# Side-chain replacements in a minibinder directed at a PepSY-like domain

The binder covered a largely hydrophobic stretch of β-sheet, together with its bordering loops, on a PepSY-like domain-containing protein from Porphyromonas. All structures and outcomes described here were computed, and none was tested by experiment.

Target sequence: MKTLNDRYANARILDVDYDNGMVEVEIRHDKKEKEVLFTKSCEWISTSWEVAQRNVPEVVMQALRQKYPNGRIDDIDFIEMPQGSYYRFEIELSGDRDEYVYITPQGVITEVSVYHK

Starting binder sequence: SEEEEKEILAAHIKELFIIYFENGLDEEEVKAEIRRLLEKDLPDKSPEEIEELSKERMEMFKNFVKYLEKLFAQ

The predicted pose of the binder on its target:
């Protein structure tokens, strides 16, 4: 009987943690370190991984800069959810305010009700 | 305490993932391991409480495996 690691050579479980009422699973898959989040009852919430700014579509970068011309990008993740996929930006605004901004691959800024704290 | 039980839950989930991915246990073997962990780590629970917790752990595990196997398939 083969393990999942034997069956899926491009994927590994790196860590599993329980935090903030959610189950967090870190994996290595498709040459990326990904975070998979599940609810306390283990329903899938999201899968995300960090992306370099150079790999973000220009239409997404334009939408971000148009709305937040002076925001400093601290982190960029691609996030998959049951309702759709998004680029999630963590930006620092003037006055030391931090904000998460979600933008679809087509450049539409949207509200996503996935938790920041 | 409630906090201690949450830490035990997290440890059990982590252990089950490691065992499943590395050892390839089938569903009945996972059930047996869940019961063993619960009885070991929560010895003050009644047999009825252990059975209820075992069902909850198994449902959580099935949800995890369902998504992760789908993801890993490509």
């Amino acid at each position: 009987m083969k393990t999942l690691n034997d069956r899926y050579a491009n994927a590994r479980i790196l860590d599993v943690d329980y935090d903030n009422g959610m189950v967090e699973v870190e994996i290595r898959h498709d040459k990326k370190e990904k975070e998979v989040l599940f609810t306390k009852s283990c329903e899938w919430i999201s899968t995300s991984w960090e992306v370099a700014q150079r790999n973000v579509p220009e239409v997404v970068m334009q939408a971000l800069r148009q709305k937040y011309p002076n925001g400093r990008i601290d982190d960029i993740d691609f996030i998959e959810m049951p309702q759709g996929s998004y680029y999630r930006f963590e930006i620092e605004l003037s006055g030391d305010r931090d904000e998460y901004v979600y933008i679809t691959p087509q450049g539409v800024i949207t509200e996503v009700s996935v938790y920041h704290k | 305490s409630e906090e201690e039980e949450k830490e035990i839950l997290a440890a059990h989930i982590k252990e089950l993932f490691i065992i499943y991915f590395e050892n390839g246990l089938d569903e009945e073997e996972v059930k047996a391991e869940i019961r063993r962990l619960l009885e070991k780590d929560l010895p003050d629970k009644s047999p009825e409480e252990i059975e209820e917790l075992s069902k909850e752990r198994m449902e959580m595990f099935k949800n995890f495996v369902k998504y992760l196997e789908k993801l890993f398939a490509q």

Two binder helices formed the starting interface. Helix 1 lay along target V16 and Y18, made a salt bridge to target D15 and reached the target's N-terminal loop. Helix 3 ran from the target loop holding S41 and C42, across target V36, F38 and W44, to a patch around target Y8 and H29. Each mutant was made from, and compared with, the best design so far, termed the working design.

1. Combining G24V, in a binder loop, with M60G, in helix 3, left predicted affinity about the same. Valine rested against target M1 and K2, where glycine had only grazed the N-terminus, while position 60 gave up most of its contact with target C42. The effects may have cancelled, or both may have been small. The starting design was retained.

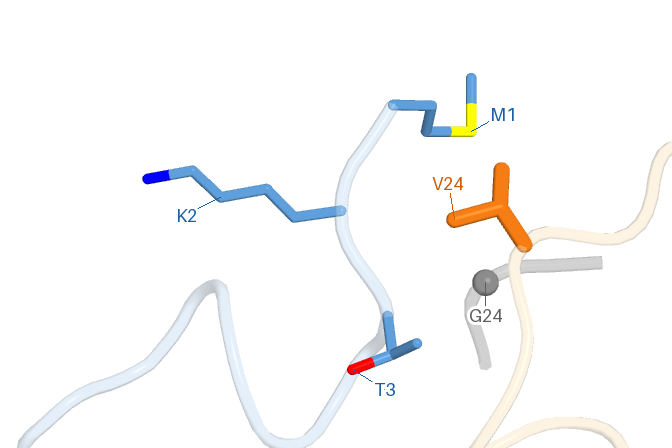
Binder replacement G24V beside target M1, K2 and T3, with the old side chain in gray, the new one in orange and target residues in blue. Throughout, dashed lines are the polar contacts of just the one model drawn; the discussion ignores those that don't recur across predictions.

2. F17D, in helix 1, was expected to reduce affinity greatly. The phenylalanine had lain against target V16, and the mutant could not be placed reliably on the target. A likely reason is the cost of stripping water from a carboxylate at a nonpolar surface.

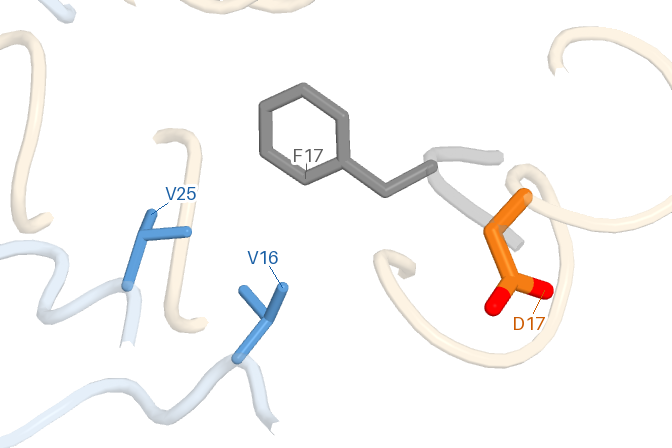
F17D near target V16 and V25, with the mutant laid onto the earlier design's pose.

3. Predicted affinity was lower with F72L, near the end of helix 3. The ring had fitted among target Y8, A11, I27 and H29, and leucine may be too small to span that patch, although the mutant's binding mode was too uncertain to confirm this.

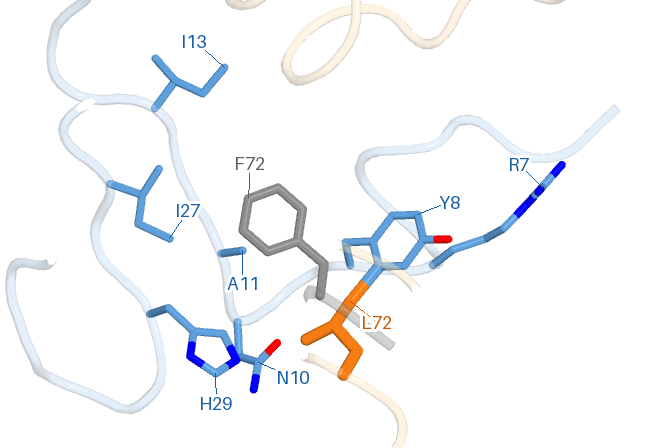
F72L among target Y8, A11, I13, I27 and H29.

4. The helix 3 pair M60L and N63L was computed to be unfavorable. Both original residues had touched target C42, and binder N63 had also hydrogen-bonded to the backbone of target S41. A leucine side chain cannot make that bond and is less flexible than methionine, but no dependable complex emerged, and neither replacement could be singled out.

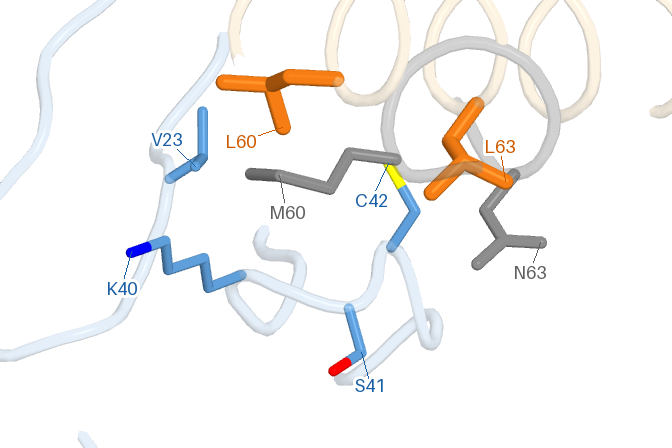
M60L and N63L beside target V23, K40, S41 and C42.

5. Y67V, in helix 3, made little difference to predicted affinity. Valine kept contact with target F38 and W44, but lacked the tyrosine's reach to target V36 and its hydrogen bonds to target W44 and T47. Those bonds apparently contributed little on balance, perhaps because water can satisfy the same groups. The working design kept its tyrosine.

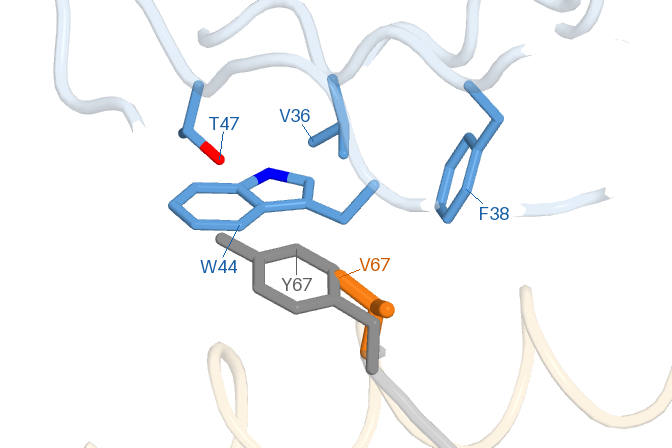
Y67V with target V36, F38, W44 and T47.

6. F17L, in helix 1, was expected to enhance affinity greatly. Whereas phenylalanine had contacted target V16, leucine settled against target I13. Other contacts along the helix shifted: binder A10 moved from target Y18 to V16, binder I18 reached target I13, and binder F21 met target Y8 while losing contacts with target T3 and L4. A smaller side chain that remained nonpolar probably let the helix sit better on the sheet. This mutant became the working design.

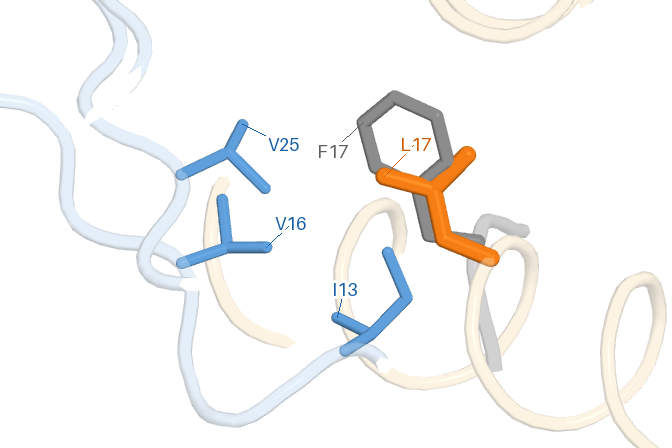
F17L with target I13, V16 and V25.

7. With E22N in helix 1 and E69S in helix 3, predicted affinity was much lower. Asparagine gained contact with target R12 and a hydrogen bond to the backbone of target I13, while serine still touched target Y8. However, binder A10 left target V16 and D17, and binder F21 lost its backbone hydrogen bond with target N5. The new contacts may have come at the price of displacing helix 1, though the share of each replacement was unresolved.

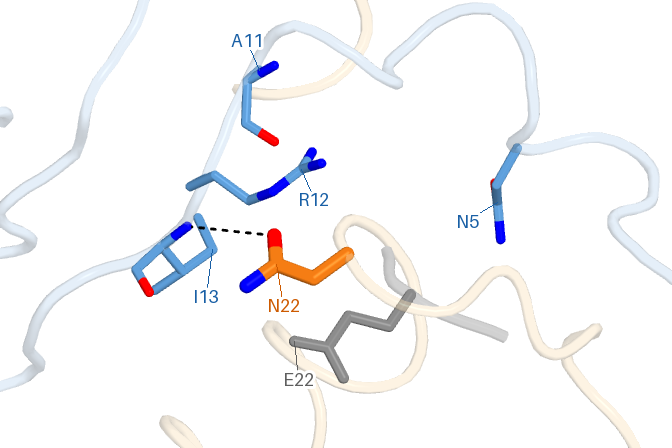
E22N near target N5, A11, R12 and I13.

8. K14E in helix 1, together with E69F in helix 3, was computed to be strongly unfavorable. Binder K14 had formed the salt bridge to target D15, and binder E69 had leaned on target Y8. The mutant had no well-defined placement. Repulsion between the new glutamate and target D15 is a plausible cause, but the bulky ring at position 69 may also have contributed.

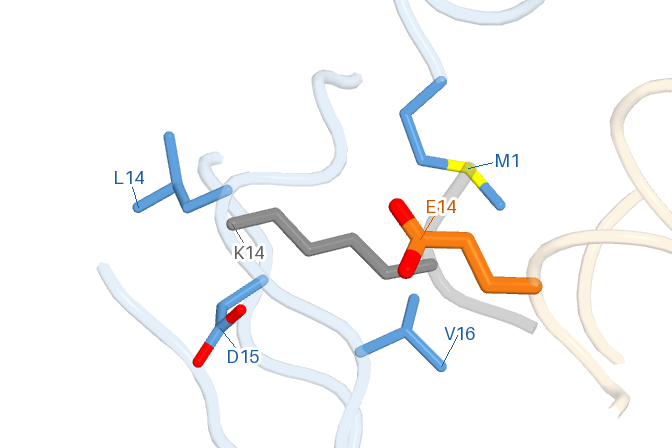
K14E beside target L14, D15 and V16.

9. Y67E lowered predicted affinity. Glutamate retained contact with target F38 but lost the tyrosine's interactions with target V36, W44 and T47. Since valine had been tolerated without the hydrogen bonds, the penalty more likely arose from placing a charge on a hydrophobic patch and losing contact with target W44.

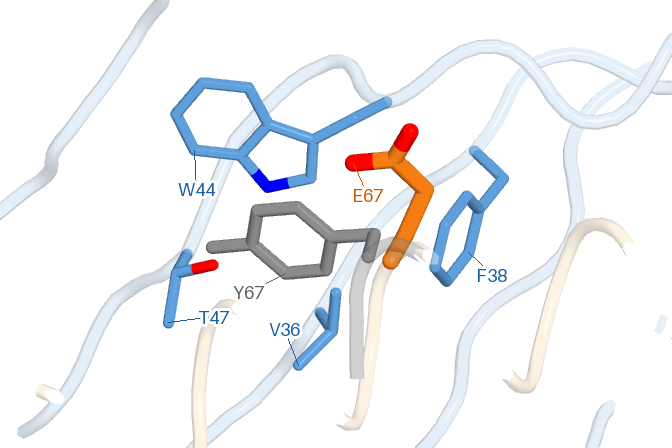
Y67E with target V36, F38, W44 and T47.

10. The mutant carrying F21Y and N23Q, at the end of helix 1, was expected to bind more weakly. Phenylalanine had rested on target Y8 and I13, whereas tyrosine lay against target L4, and its backbone hydrogen bond moved from target N5 to L4. Glutamine only skimmed target M1 and T3. The added hydroxyl may have disfavored the ring's earlier position, although F21Y was not examined alone.

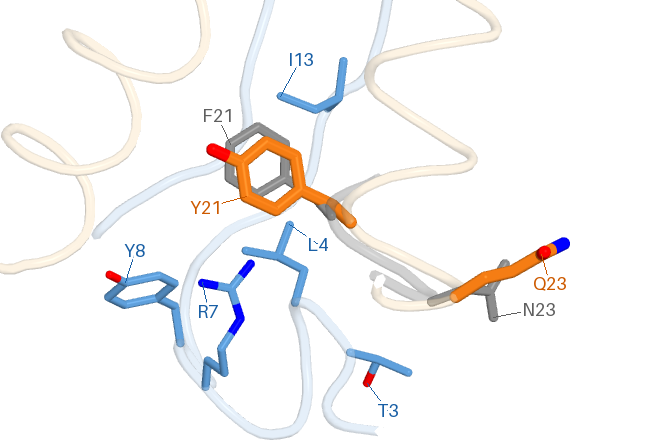
F21Y and N23Q near target T3, L4, Y8 and I13.

11. Predicted affinity fell sharply with L9K in helix 1 and L68R in helix 3. Binder L9 had contacted target Y18, and binder L68 had lain at the fringe of target I13 and V36. No trustworthy arrangement was obtained for the mutant. Each replacement put a positive charge in place of a leucine, which could disturb either the interface or the binder's own packing.

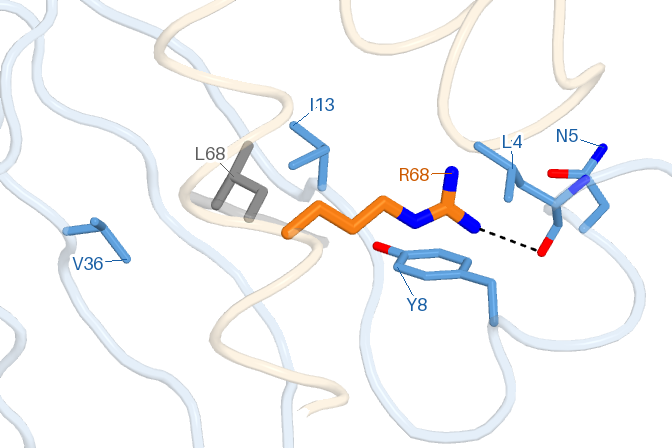
L68R among target L4, N5, Y8, I13 and V36.

12. I13L, in binder helix 1, was computed to be roughly neutral and was not adopted. Leucine made looser contact with target V16 than isoleucine had, while binder N63 regained its hydrogen bond to target S41 and binder L68 reached target F38. The position seemed to accept either isomer.

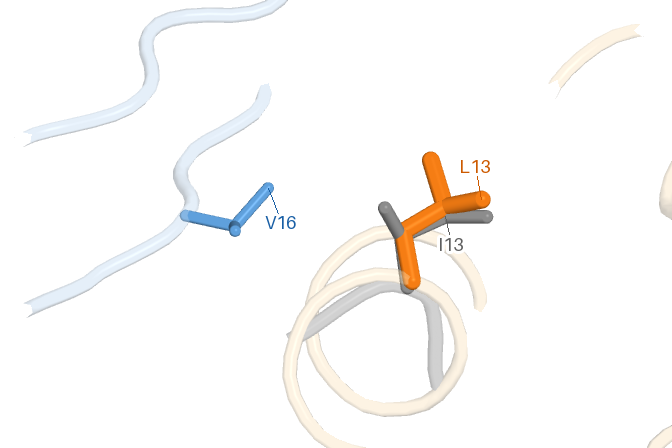
Binder replacement I13L beside target V16.

13. Together, N63M and Y67W in helix 3 were expected to reduce affinity. Methionine preserved the contact with target C42. Tryptophan touched target F38 and W44 but lost target V36 and the tyrosine's hydrogen bonds. Valine had lost the same interactions without penalty, so these losses alone did not explain the result. The added bulk may have disturbed other sites, since binder L71 parted from target H29 and binder L9 from target Y18.

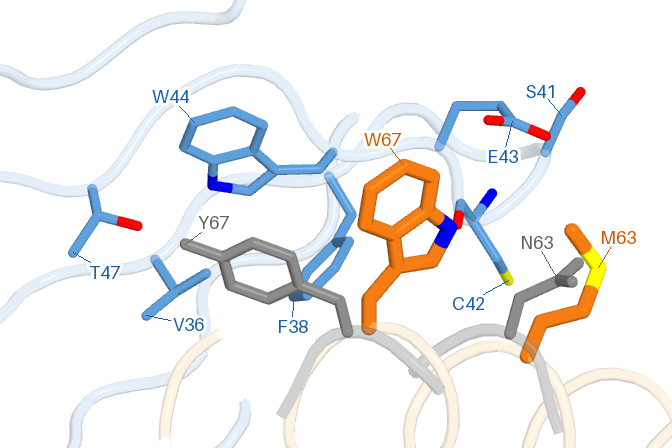
N63M and Y67W with target V36, F38, C42, W44 and T47.

14. Predicted affinity was essentially unchanged by L71I, in helix 3. The backbone hydrogen bond to target H29 survived, while the side chain's packing moved from that histidine to target V36. Binder Y67 lost its own contact with target V36 and its hydrogen bonds, suggesting a roughly even exchange. Leucine was retained.

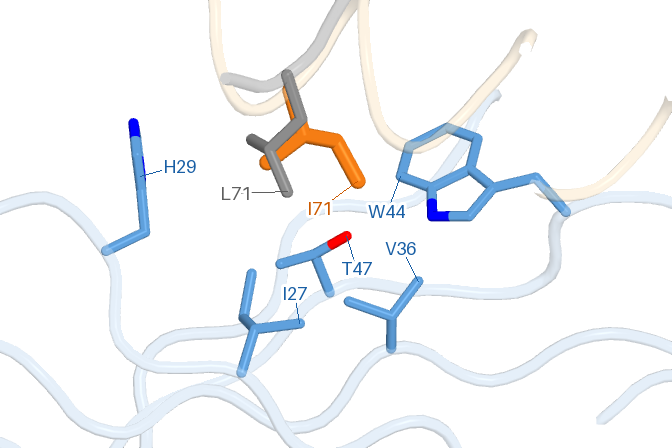
L71I near target I27, H29, V36, W44 and T47.

15. The helix 1 pair L9K and N23L was computed to be favorable. Lysine, whose long aliphatic stem can lie on a ring, kept the contact with target Y18. Leucine brushed target K2, T3 and N5, where asparagine had made no lasting contact. Hydrogen bonds appeared from binder K14 and E22 to the backbone at target L14 and N5, respectively, although the salt bridge to target D15 was lost. Neither replacement could be credited alone, but the tolerance of L9K here pointed to L68R as the likelier liability in mutant 11. Both L9K and N23L entered the working design.

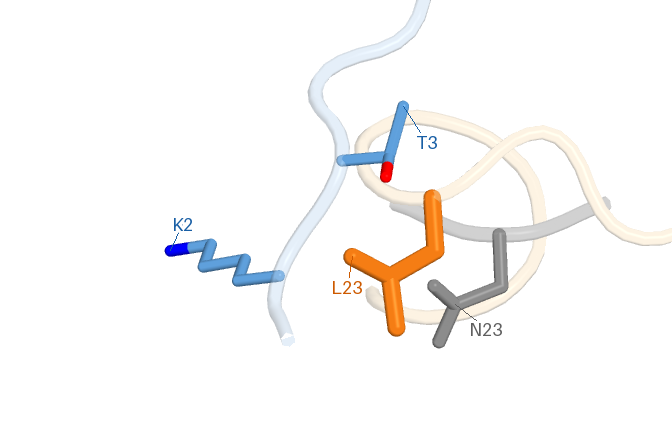
N23L beside target K2 and T3.

16. Predicted affinity was higher when I13L in helix 1 was combined with F64I in helix 3. Isoleucine kept the phenylalanine's contacts with target F38 and C42 but not with target V23, and binder L13 lightly touched target V16 and V23. Binder K14 recovered its salt bridge, and binder K6 returned to target Y18. As I13L had been neutral in an earlier background, the gain may have come from reduced bulk at position 64 or from the pairing. Both replacements were carried forward.

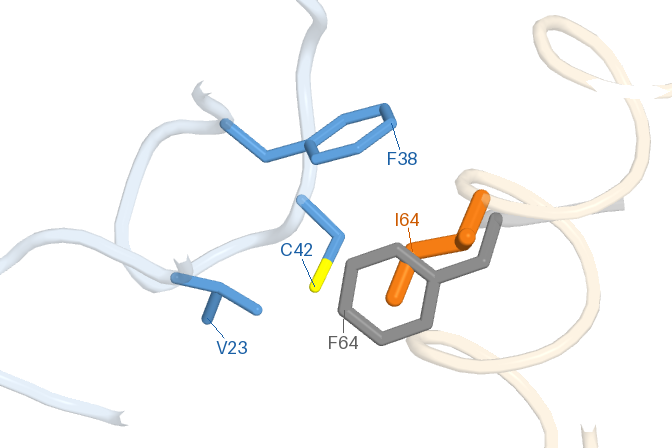
F64I with target V23, F38 and C42.

17. Y67M and L71S, both in helix 3, were expected to reduce affinity substantially. Methionine contacted target F38 and W44 but lost target V36 and the hydrogen bond to target T47. Serine scarcely reached target H29, and the backbone hydrogen bond to that residue disappeared. Given the earlier tolerance of Y67V and L71I, losing nonpolar bulk at position 71 is a plausible cause, as is weakening both neighboring sites at once.

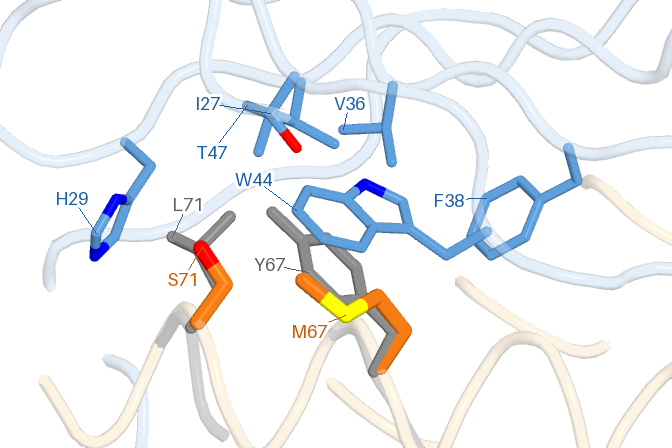
Y67M and L71S near target H29, V36, F38, W44 and T47.

18. I64S had no appreciable effect on predicted affinity. Serine still contacted target F38 and C42, while binder L13 closed on target V16 and binder L68 on target F38. A large side chain thus seemed unnecessary at this helix 3 position, possibly because its neighbors compensated. Isoleucine stayed in the working design.

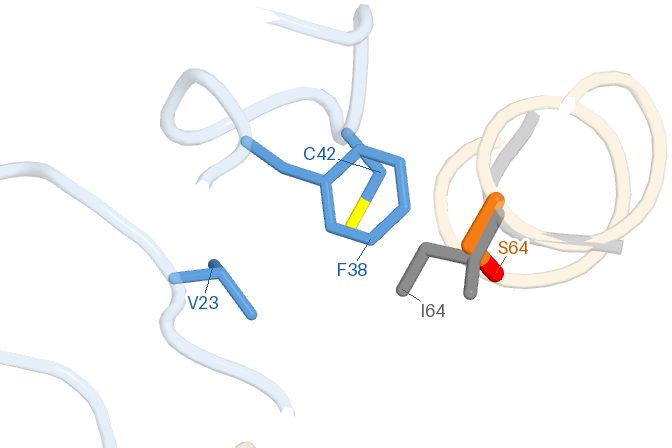
I64S with target V23, F38 and C42.

19. The reversion L23N in helix 1, combined with N63G in helix 3, was computed to be about neutral. Position 23 remained on the margin of the interface near target T3. Glycine lost the hydrogen bond to target S41 and most contact with target C42, while binder L68 gained target V36. Neither replaced side chain appeared essential, although opposing effects could not be excluded, and the working design was left unchanged.

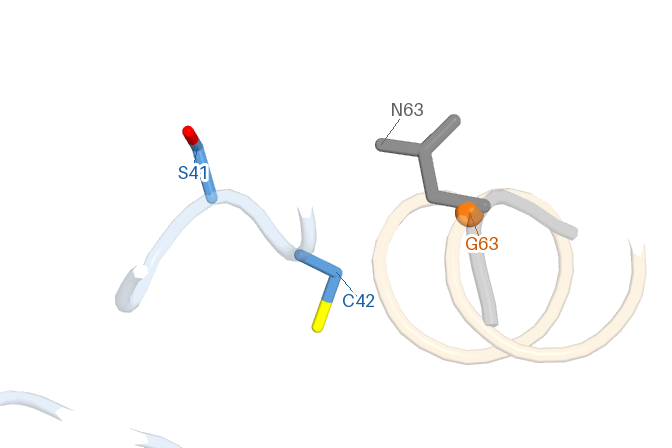
N63G beside target S41 and C42.

The best design overall was mutant 16, which carried L9K, I13L, F17L, N23L and F64I. Its predicted affinity was much higher than that of the starting design, and its interface was modelled with confidence.

Final binder sequence: SEEEEKEIKAAHLKELLIIYFELGLDEEEVKAEIRRLLEKDLPDKSPEEIEELSKERMEMFKNIVKYLEKLFAQ

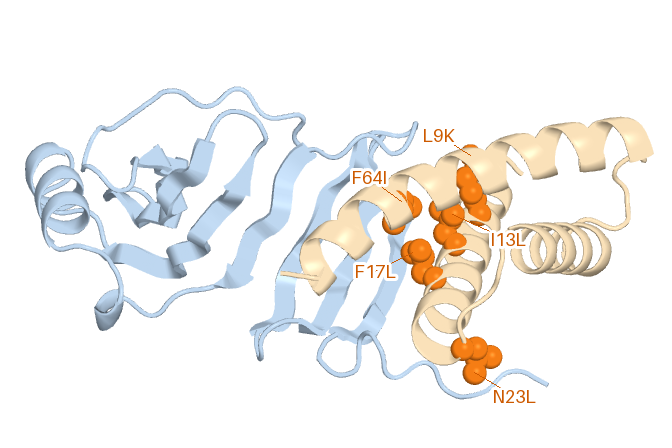
The whole final complex, with the target in pale blue, the binder in pale orange and side chains that differ from the start as orange spheres.

Overall, the predictions favored two helices presenting well-fitted nonpolar side chains to the target's sheet. On binder helix 1, the clearest preference was for leucine at position 17, against target I13, over either phenylalanine or aspartate. Binder I18 and F21 extended this patch, the small A10 sat over target V16 and D17, and K14 paired with target D15. Evidence from paired replacements supported keeping binder K14, F21 and E22.

On binder helix 3, the predictions favored phenylalanine at position 72 for the patch around target Y8 and I27, leucine or isoleucine at 71 beside target H29, and tyrosine or valine at 67 over target F38 and W44. Position 64 did not need an aromatic ring, and positions 13, 23 and 63 appeared permissive. The predictions argued against acidic residues at binder positions 17 and 67, and against shrinking 72 to leucine. With less certainty, because each came with a second replacement, they also disfavored charge reversal at 14, arginine at 68, serine at 71 and loss of the glutamate at 69.